# A minibinder against structural protein P5

The binder covers a surface of structural protein P5 made of a helix rich in arginine and lysine, flanked by two loops. One loop presents a tryptophan among polar residues, and the other a tyrosine. The binder is a helical protein of 65 residues that faces this surface with its second and third helices.

Target sequence: MTRPARGIRNNNPGNIDYNKANNWKGQLPHDPSIEPRFCRFESPAYGIRALMALLRTYQRKYGLKTVSGLIDRWAPTNENNTRAYINGVAKELGVSPTDVISLYDKATTIKLAKAIIRHENGSQPYDEATFEKAWGLL

Starting binder sequence: DAMLRAFTREQVLKIKAEGKAKTVDEYVNLIMEKIEKAHKMNLDESTEVESKVLKFVKETLAELQ

A model of the two together, with the target as the first chain:
């Protein structure tokens, strides 16, 4: 039985929590009978866009400028798994976990999004065109 | 968009003259802070404004080179 990961099924590969205060572009109406916790999006491009947008918000509003800071905010619940997550993402980006990065840089943002998606869902199934579309929707 | 472009350009020139920012990120942060003080926005609304401000900051800074 190979059901796609929850984030993949929801077109929400960042597993962004539903919050009634938000109305993300491309967000489907909340339906707890389908998905009680996470947002659902009408397409992968919109879900990836929301992930990128939330990363920018974390950086700008909370001053989270490093892989370590961003990932710690994203996955705070298990210190050992979080440290491995941070190290894996930083390696994929070619930076140290404490190097300052910018989410206004397209290449950096796409690489970070791919790394988060891979970690959150066990795979990164989307092609480059999907990330390009998501970036353009920002 | 025209109003936001004009406002952003005005702010970039002012911030540059005052020496308050060195990077694109710093310009965007200062400008968004001012906008958010003036207007209450949810996360998606502020993200859309931020994307436009980023674009206009880059355009203005490129013109000043």
């Amino acid at each position: 039985m190979t059901r796609p990961a929850r984030g993949i099924r929801n077109n929400n590969p960042g597993n962004i929590d539903y919050n009634k205060a938000n109305n993300w572009k491309g967000q489907l109406p909340h339906d707890p009978s389908i998905e009680p916790r996470f947002c659902r999006f009408e397409s992968p491009a919109y879900g990836i866009r929301a992930l990128m947008a939330l990363l920018r918000t974390y950086q700008r509003k909370y001053g989270l400028k490093t892989v370590s800071g961003l990932i710690d905010r994203w996955a705070p619940t298990n210190e050992n798994n979080t440290r491995a997550y941070i190290n894996g993402v930083a390696k994929e980006l070619g930076v140290s976990p404490t190097d300052v990065i910018s989410l206004y840089d397209k290449a950096t943002t796409i690489k970070l999004a791919k790394a988060i998606i891979r970690h959150e869902n066990g795979s990164q199934p989307y092609d480059e065109a999907t990330f390009e579309k998501a970036w353009g929707l920002l | 968009d025209a109003m936001l472009r004009a406002f952003t350009r005005e702010q970039v020139l002012k911030i540059k003259a005052e020496g308050k920012a060195k990077t694109v990120d710093e310009y965007v942060n200062l400008i968004m802070e001012k906008i958010e003080k003036a207007h209450k926005m949810n996360l998606d609304e502020s993200t859309e404004v931020e994307s436009k401000v980023l674009k206009f900051v880059k355009e203005t800074l490129a013109e000043l080179q």

Every structure and outcome here reflects a computational prediction of the interface, not a laboratory result. Each mutant is built on and compared with the parent sequence, meaning the best design up to that point. Mutated positions always belong to the binder.

## 1. Position 50

With arginine in place of Glu50, predicted binding is greatly reduced. From helix 3, Glu50 forms a salt bridge with target Arg60, hydrogen-bonds to target Tyr104 and lies against target Arg56. The mutant cannot be placed reliably, plausibly because it brings a positive charge between two target arginines.

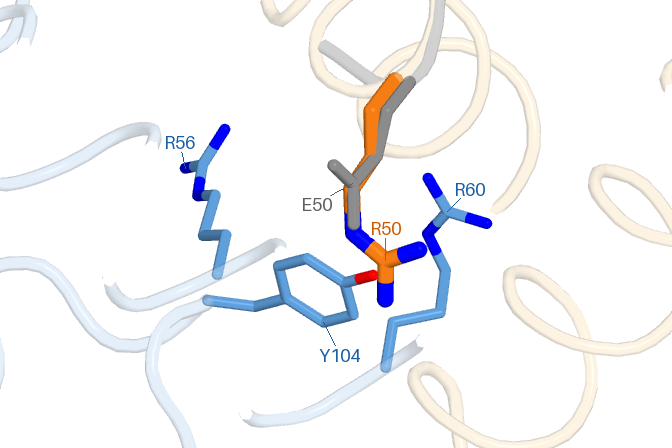
Arginine (orange) in place of Glu50 (gray), overlaid on the parent pose, with target Arg56, Arg60 and Tyr104 in blue. Dashes in these pictures mark polar contacts in a single prediction; the text counts only contacts that most of the models share.

## 2. Position 54

Valine in place of Leu54 modifies helix 3, and predicted affinity rises. Both hydrophobic side chains rest on target Tyr104. Elsewhere, binder Leu43, Ser46 and Thr47 gain contacts with target Leu54, Arg60 and Trp24, respectively, while binder Ser51 loses its hydrogen bond to target Arg56. The smaller residue may let the helix settle differently. Val54 is carried forward.

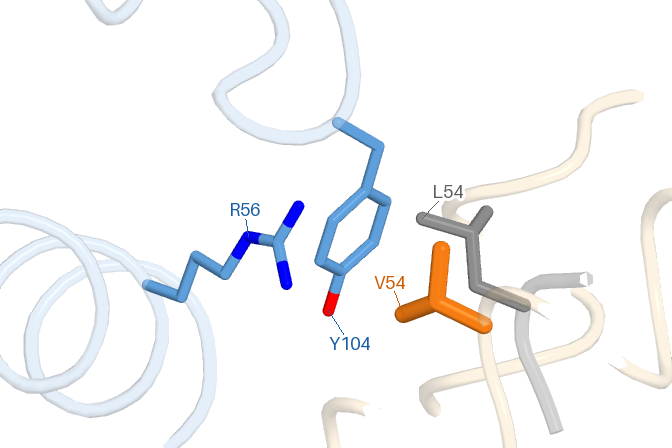
Valine in place of Leu54, beside target Arg56 and Tyr104.

## 3. Positions 43, 44 and 50

Combining histidine in place of Leu43, glutamine in place of Asp44 and tyrosine in place of Glu50 is likely a major setback. In the parent sequence, Leu43 and Asp44 hold the loop around target Trp24, while Glu50 pairs with target Arg60. No dependable binding geometry emerges, and the three mutations' effects cannot be separated.

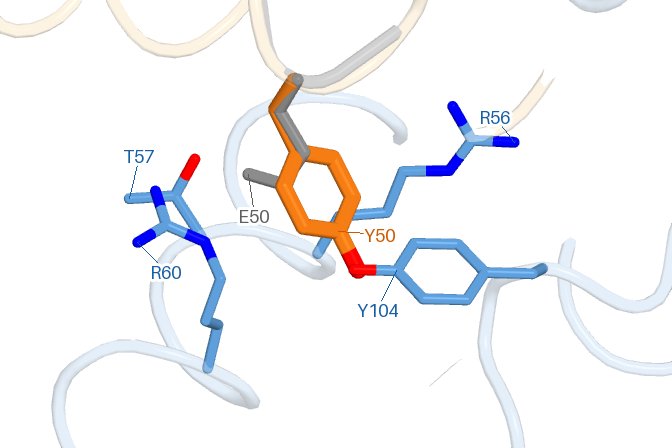
Tyrosine in place of Glu50, overlaid on the parent pose, with target Arg56, Thr57, Arg60 and Tyr104.

## 4. Position 50

Relative to the parent sequence, tryptophan in place of Glu50 makes a far poorer predicted binder. The bulky, neutral ring cannot reproduce glutamate's salt bridge to target Arg60 and is ill suited to its hydrogen bonds with target Thr57 and Tyr104. That may be why the binder's placement becomes uncertain.

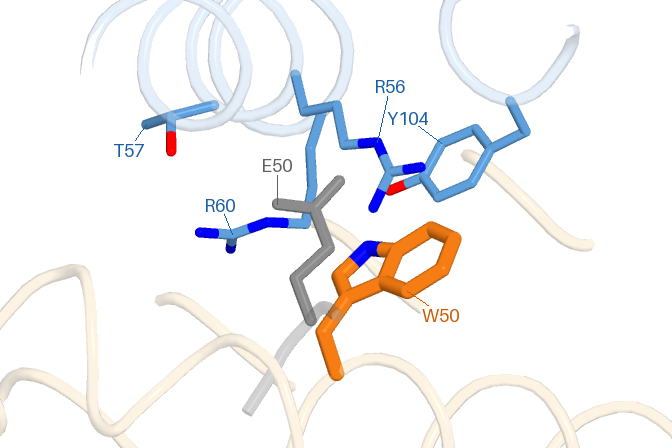
Tryptophan in place of Glu50, with target Arg56, Thr57, Arg60 and Tyr104.

## 5. Position 44

With glutamate in place of Asp44, predicted binding is enhanced. In the parent sequence, aspartate lies along target Asn22, Asn23 and Trp24 and bonds to the Asn23 backbone. Glutamate covers target Asn23 through Lys25, bonds to the Lys25 backbone and forms a salt bridge with target Arg49. Its extra methylene may make loop packing and charge pairing easier to combine. Glu44 is kept.

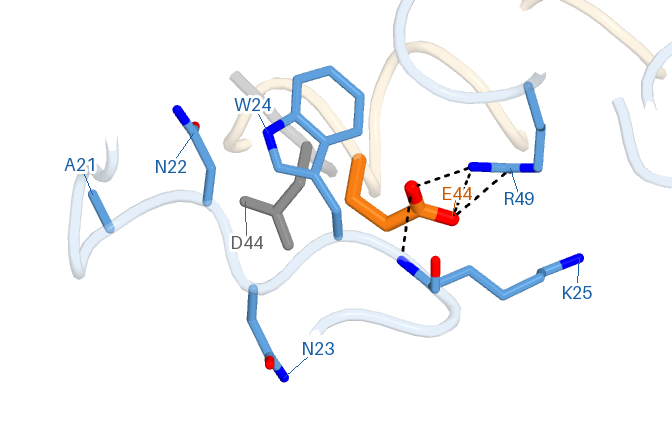
Glutamate in place of Asp44, with target Ala21 through Lys25 and Arg49.

## 6. Position 58

The binder receives arginine in place of Lys58, and its computed affinity holds steady. Both long, positive side chains donate a hydrogen bond from helix 3 to the backbone of target Tyr104, so they appear interchangeable here. The parent sequence retains lysine.

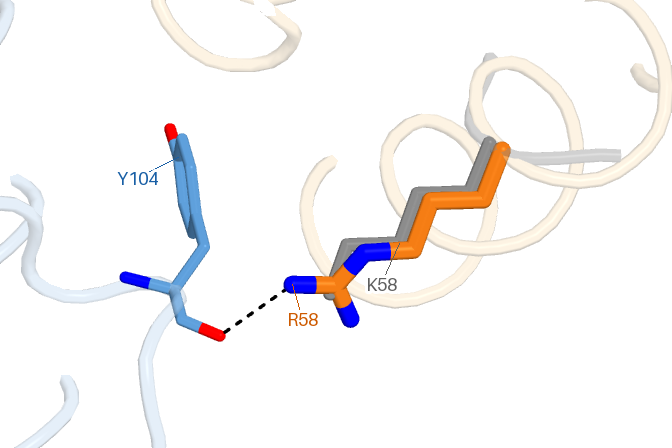
Arginine in place of Lys58, beside target Tyr104.

## 7. Position 36

Methionine in place of Glu36 is likely a setback. Glutamate reaches from helix 2 to form salt bridges with target Arg60 and Lys61, whereas methionine only grazes Arg60. Binder Glu50 also stops packing against that arginine. This basic patch seems to prefer an opposite charge to a hydrophobic neighbor.

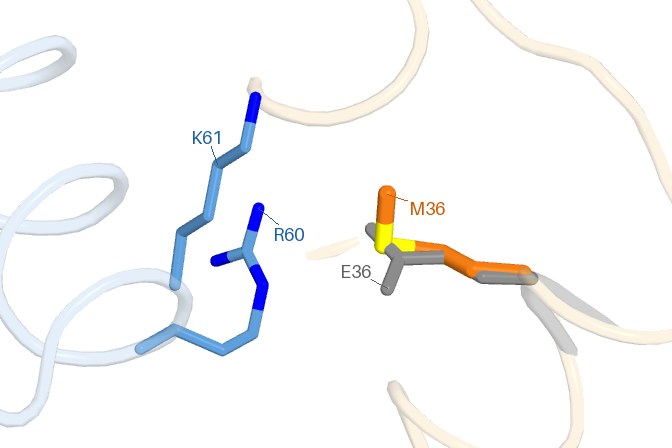
Methionine in place of Glu36, with target Arg60 and Lys61.

## 8. Position 50

Compared with the parent sequence, lysine in place of Glu50 gives a much poorer binder in the prediction. The complex is too uncertain to assign new contacts. Like arginine, lysine reverses the charge that pairs with target Arg60, probably turning attraction into repulsion.

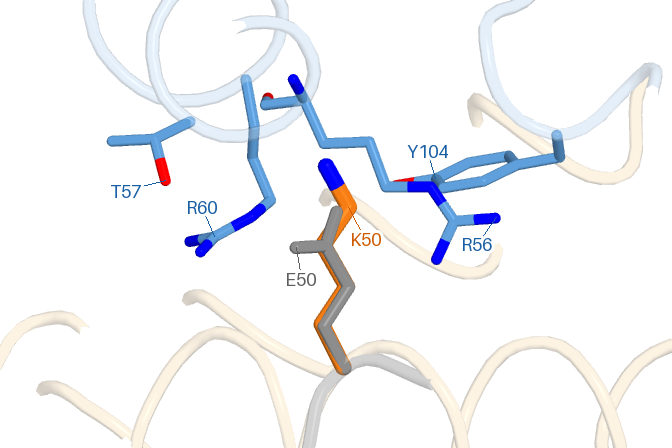
Lysine in place of Glu50, overlaid on the parent pose, with target Arg56, Thr57, Arg60 and Tyr104.

## 9. Position 50

With glutamine in place of Glu50, modelled binding is sharply reduced. Glutamine has nearly the shape of glutamate and can still form hydrogen bonds, yet the binder finds no convincing position. This suggests that the negative charge itself matters beside target Arg56 and Arg60.

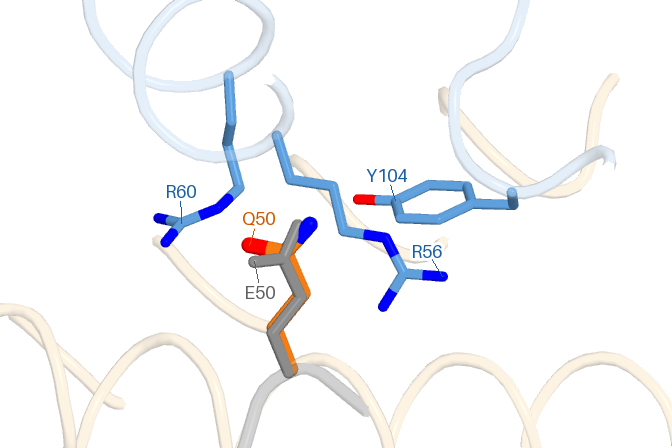
Glutamine in place of Glu50, overlaid on the parent pose, with target Arg56, Arg60 and Tyr104.

## 10. Positions 43 and 44

The binder takes phenylalanine in place of Leu43 and proline in place of Glu44, and its expected affinity falls. Phenylalanine reaches target Leu54 and Thr57, but the backbone hydrogen bond from this position to target Asn22 disappears. Proline touches target Asn22 and Trp24 without glutamate's bonds to target Lys25 and Arg49. The added packing apparently cannot make up for the lost polar interactions, though neither mutation is tested alone.

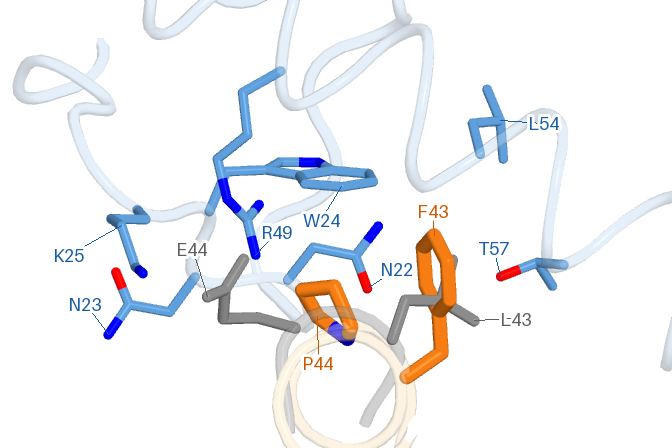
Phenylalanine and proline in place of Leu43 and Glu44, with target Asn22 through Lys25, Arg49, Leu54 and Thr57.

## 11. Position 44

Methionine in place of Glu44 is predicted to be a step back. It lies along target Asn22 through Trp24 but gives up the salt bridge to target Arg49 and the hydrogen bond to target Lys25. Binder Asn42 and Leu43 also lose their hydrogen bonds to the loop, suggesting that glutamate helps position its neighbors.

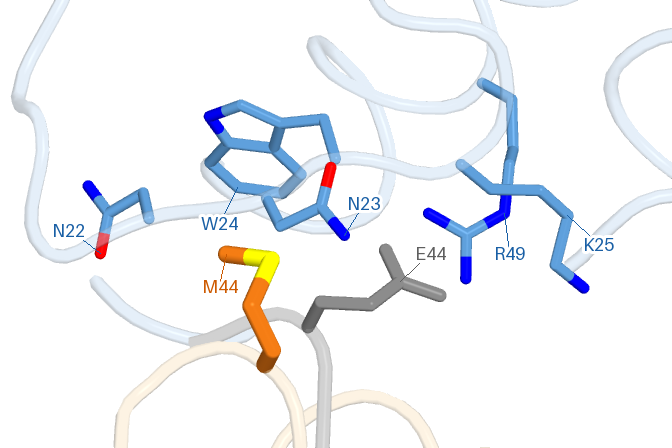
Methionine in place of Glu44, with target Asn22 through Lys25 and Arg49.

## 12. Positions 28 and 29

Relative to the parent sequence, glutamate in place of Val28 with isoleucine in place of Asn29 makes a far weaker predicted binder. On helix 2, Val28 sits against target Tyr104, while Asn29 only brushes target Arg60. The mutant has no trustworthy docked arrangement. Burying a charge against the tyrosine ring is a plausible cause, but isoleucine may contribute.

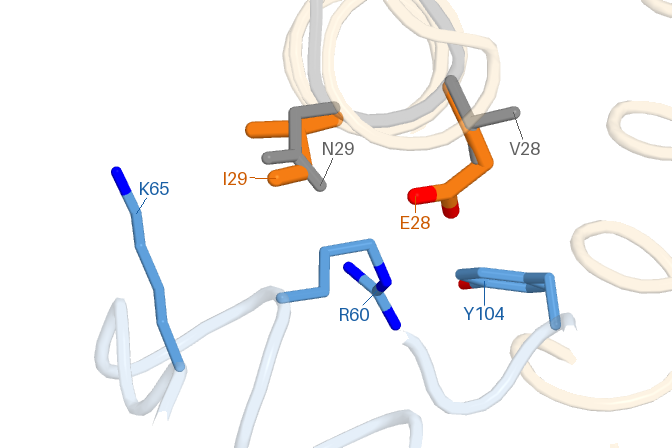
Glutamate and isoleucine in place of Val28 and Asn29, with target Arg60, Lys65 and Tyr104.

## 13. Positions 48 and 58

With glutamine in place of Glu48 and arginine in place of Lys58, computed binding is enhanced. Position 48, on helix 3, still only skims target Lys25 and Arg49, and position 58 keeps its bond to the backbone of target Tyr104. Since arginine alone makes little difference in mutant 6, the gain probably comes from glutamine or the combination, although the contacts do not explain it. Both mutations are carried forward.

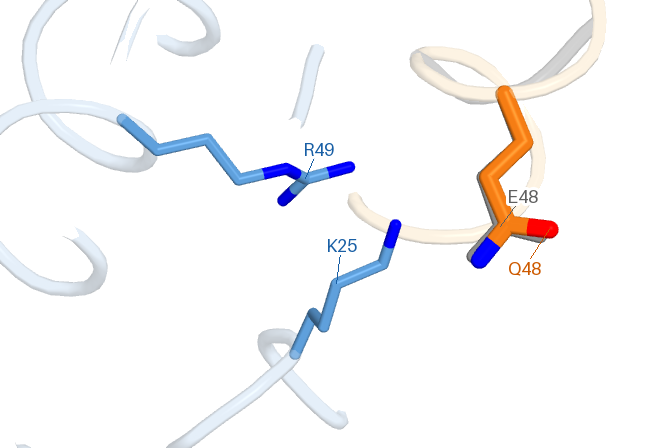
Glutamine in place of Glu48, near target Lys25 and Arg49.

## 14. Positions 50 and 54

Methionine in place of Glu50 and tryptophan in place of Val54 modify helix 3, and predicted affinity falls steeply. Methionine lies against target Arg56 and Arg60 but makes neither the salt bridge nor the hydrogen bond to target Tyr104. Tryptophan still meets that tyrosine, while binder Val28 and Arg58 lose their hold on it. Lost charge and crowding may both play a part.

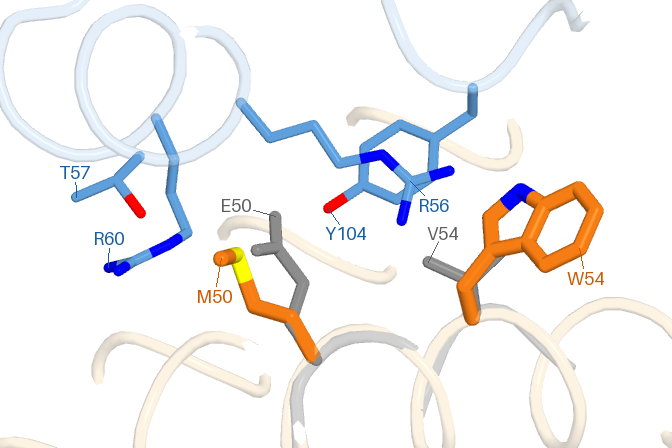
Methionine and tryptophan in place of Glu50 and Val54, with target Arg56, Thr57, Arg60 and Tyr104.

## 15. Positions 29, 46 and 54

Together, alanine in place of Asn29, alanine in place of Ser46 and leucine in place of Val54 are likely an improvement. Positions 29 and 46 remain at the fringe of target Arg60, and position 54 stays on target Tyr104, so the contacts offer no clear reason. Alanine favors helices and may steady helices 2 and 3. Valine outperforms leucine in mutant 2, so leucine's return need not be helpful in itself. All three mutations enter the parent sequence.

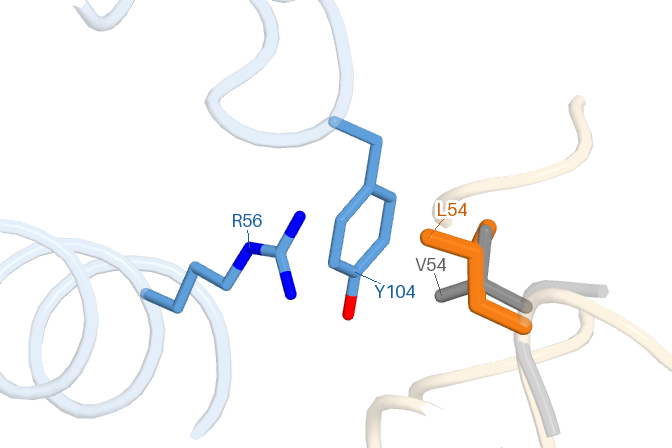
Leucine in place of Val54, beside target Arg56 and Tyr104.

## 16. Positions 54 and 58

Against the parent sequence, tryptophan in place of Leu54 with tyrosine in place of Arg58 yields a poorer modelled binder. Tryptophan keeps contact with target Tyr104, but Tyr58 loses arginine's hydrogen bond and finds no lasting partner. Binder Asp25 and Val28 also stop packing on target Tyr104. As in mutant 14, a large ring at position 54 may displace its neighbors, though it is never tested alone.

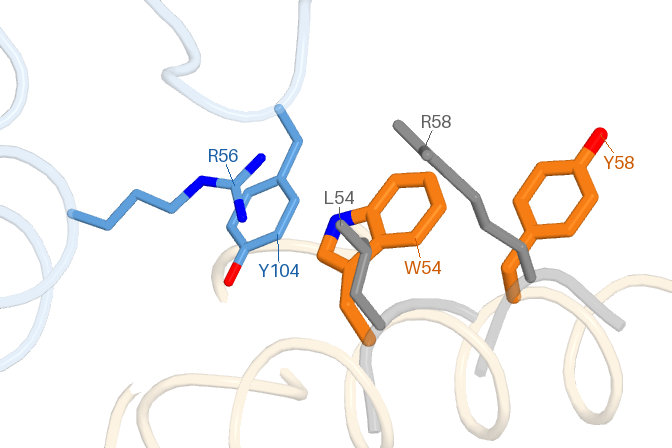
Tryptophan and tyrosine in place of Leu54 and Arg58, with target Arg56 and Tyr104.

## 17. Positions 44 and 47

With aspartate in place of Glu44 and histidine in place of Thr47, expected binding is reduced. Aspartate preserves the bonds to target Arg49 and the Lys25 backbone, but its packing shrinks to target Trp24 alone. Histidine keeps threonine's contact with target Ala53 and adds target Leu138, while binder Glu50 slips off target Arg56. Either the shorter acid or the bulkier ring could be responsible.

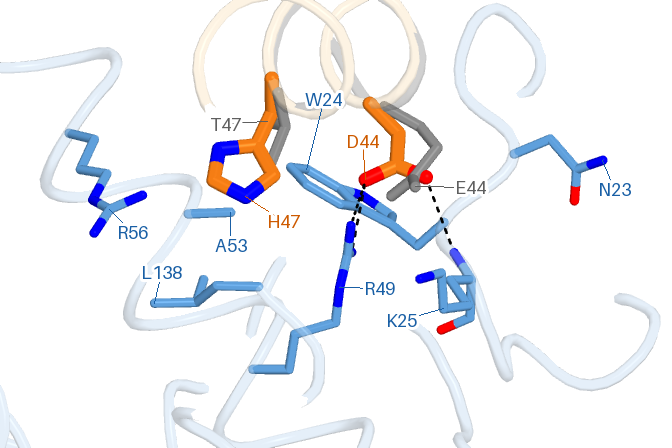
Aspartate and histidine in place of Glu44 and Thr47, with target Trp24, Lys25, Arg49, Ala53, Arg56 and Leu138.

## 18. Position 44

The binder receives tryptophan in place of Glu44, and its predicted affinity drops a long way. The ring spreads over target Asn22 through Trp24 without bonding to target Lys25 or Arg49, and binder Asn42 and Leu43 each lose an interaction with target Asn22. As with methionine, packing seems a poor substitute for the acid, and bulk may add to the cost.

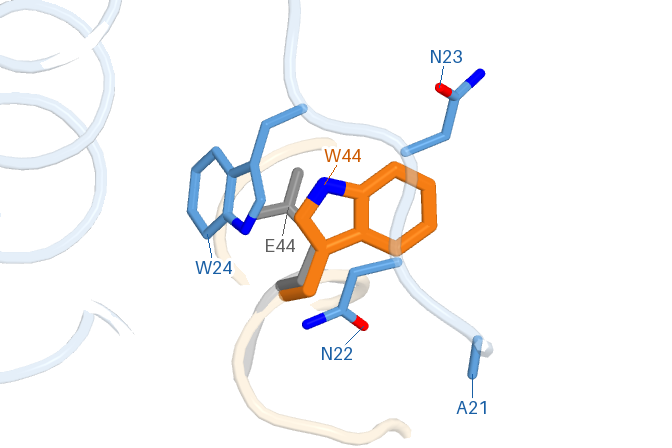
Tryptophan in place of Glu44, with the parent overlaid on the mutant pose, beside target Ala21 through Trp24.

## 19. Position 33

Lysine in place of Glu33 is likely a wash. Neither side chain at this helix 2 position consistently reaches the target, which probably explains why a charge reversal is tolerated. The parent sequence keeps glutamate.

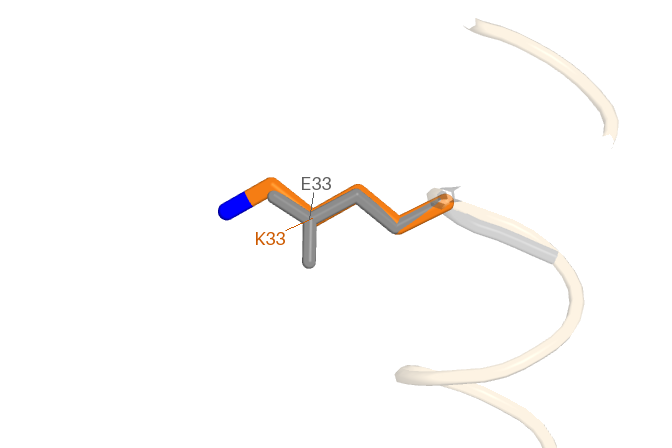
Lysine in place of Glu33, with no target residue close enough to show.

## The best design

Mutant 15 is the best overall, with a confidently modelled interface and far better predicted binding than the start. It differs from the start by Ala29, Glu44, Ala46, Gln48 and Arg58, with position 54 back at leucine.

Final binder sequence: DAMLRAFTREQVLKIKAEGKAKTVDEYVALIMEKIEKAHKMNLEEATQVESKVLKFVRETLAELQ

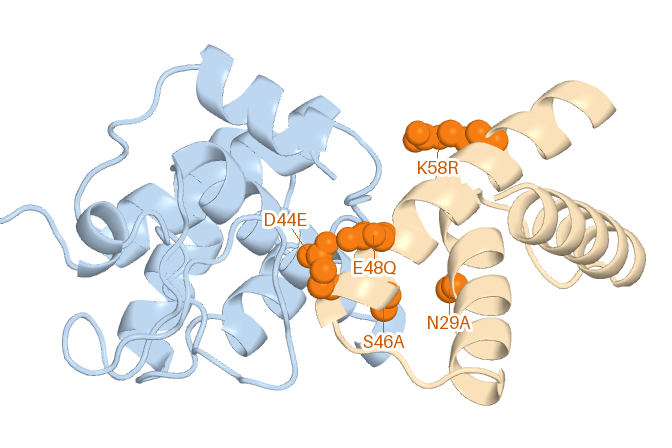
The final complex, with the target pale blue, the binder pale orange and side chains that differ from the start as orange spheres.

## What this target wants from a binder

The predictions favor acids aimed at the target's basic residues. Binder Glu50, between target Arg56, Arg60 and Tyr104, tolerates none of the replacements tried, even glutamine. Binder Glu36 pairs with target Arg60 and Lys61. At position 44, glutamate fares best, linking target Arg49 to the Trp24 loop, which binder Asn42 and Leu43 also hold. Placement seems to count for more than net charge, since the peripheral acids at binder positions 33 and 48 are dispensable.

Around target Tyr104, the favored designs carry modest hydrophobic side chains, valine at 28 and leucine or valine at 54, with lysine or arginine at 58 to bond to the target backbone. The predictions disfavor combinations that put a charge at 28 or tryptophan at 54 and, most consistently, any exchange of a salt-bridging glutamate for a neutral or positive side chain.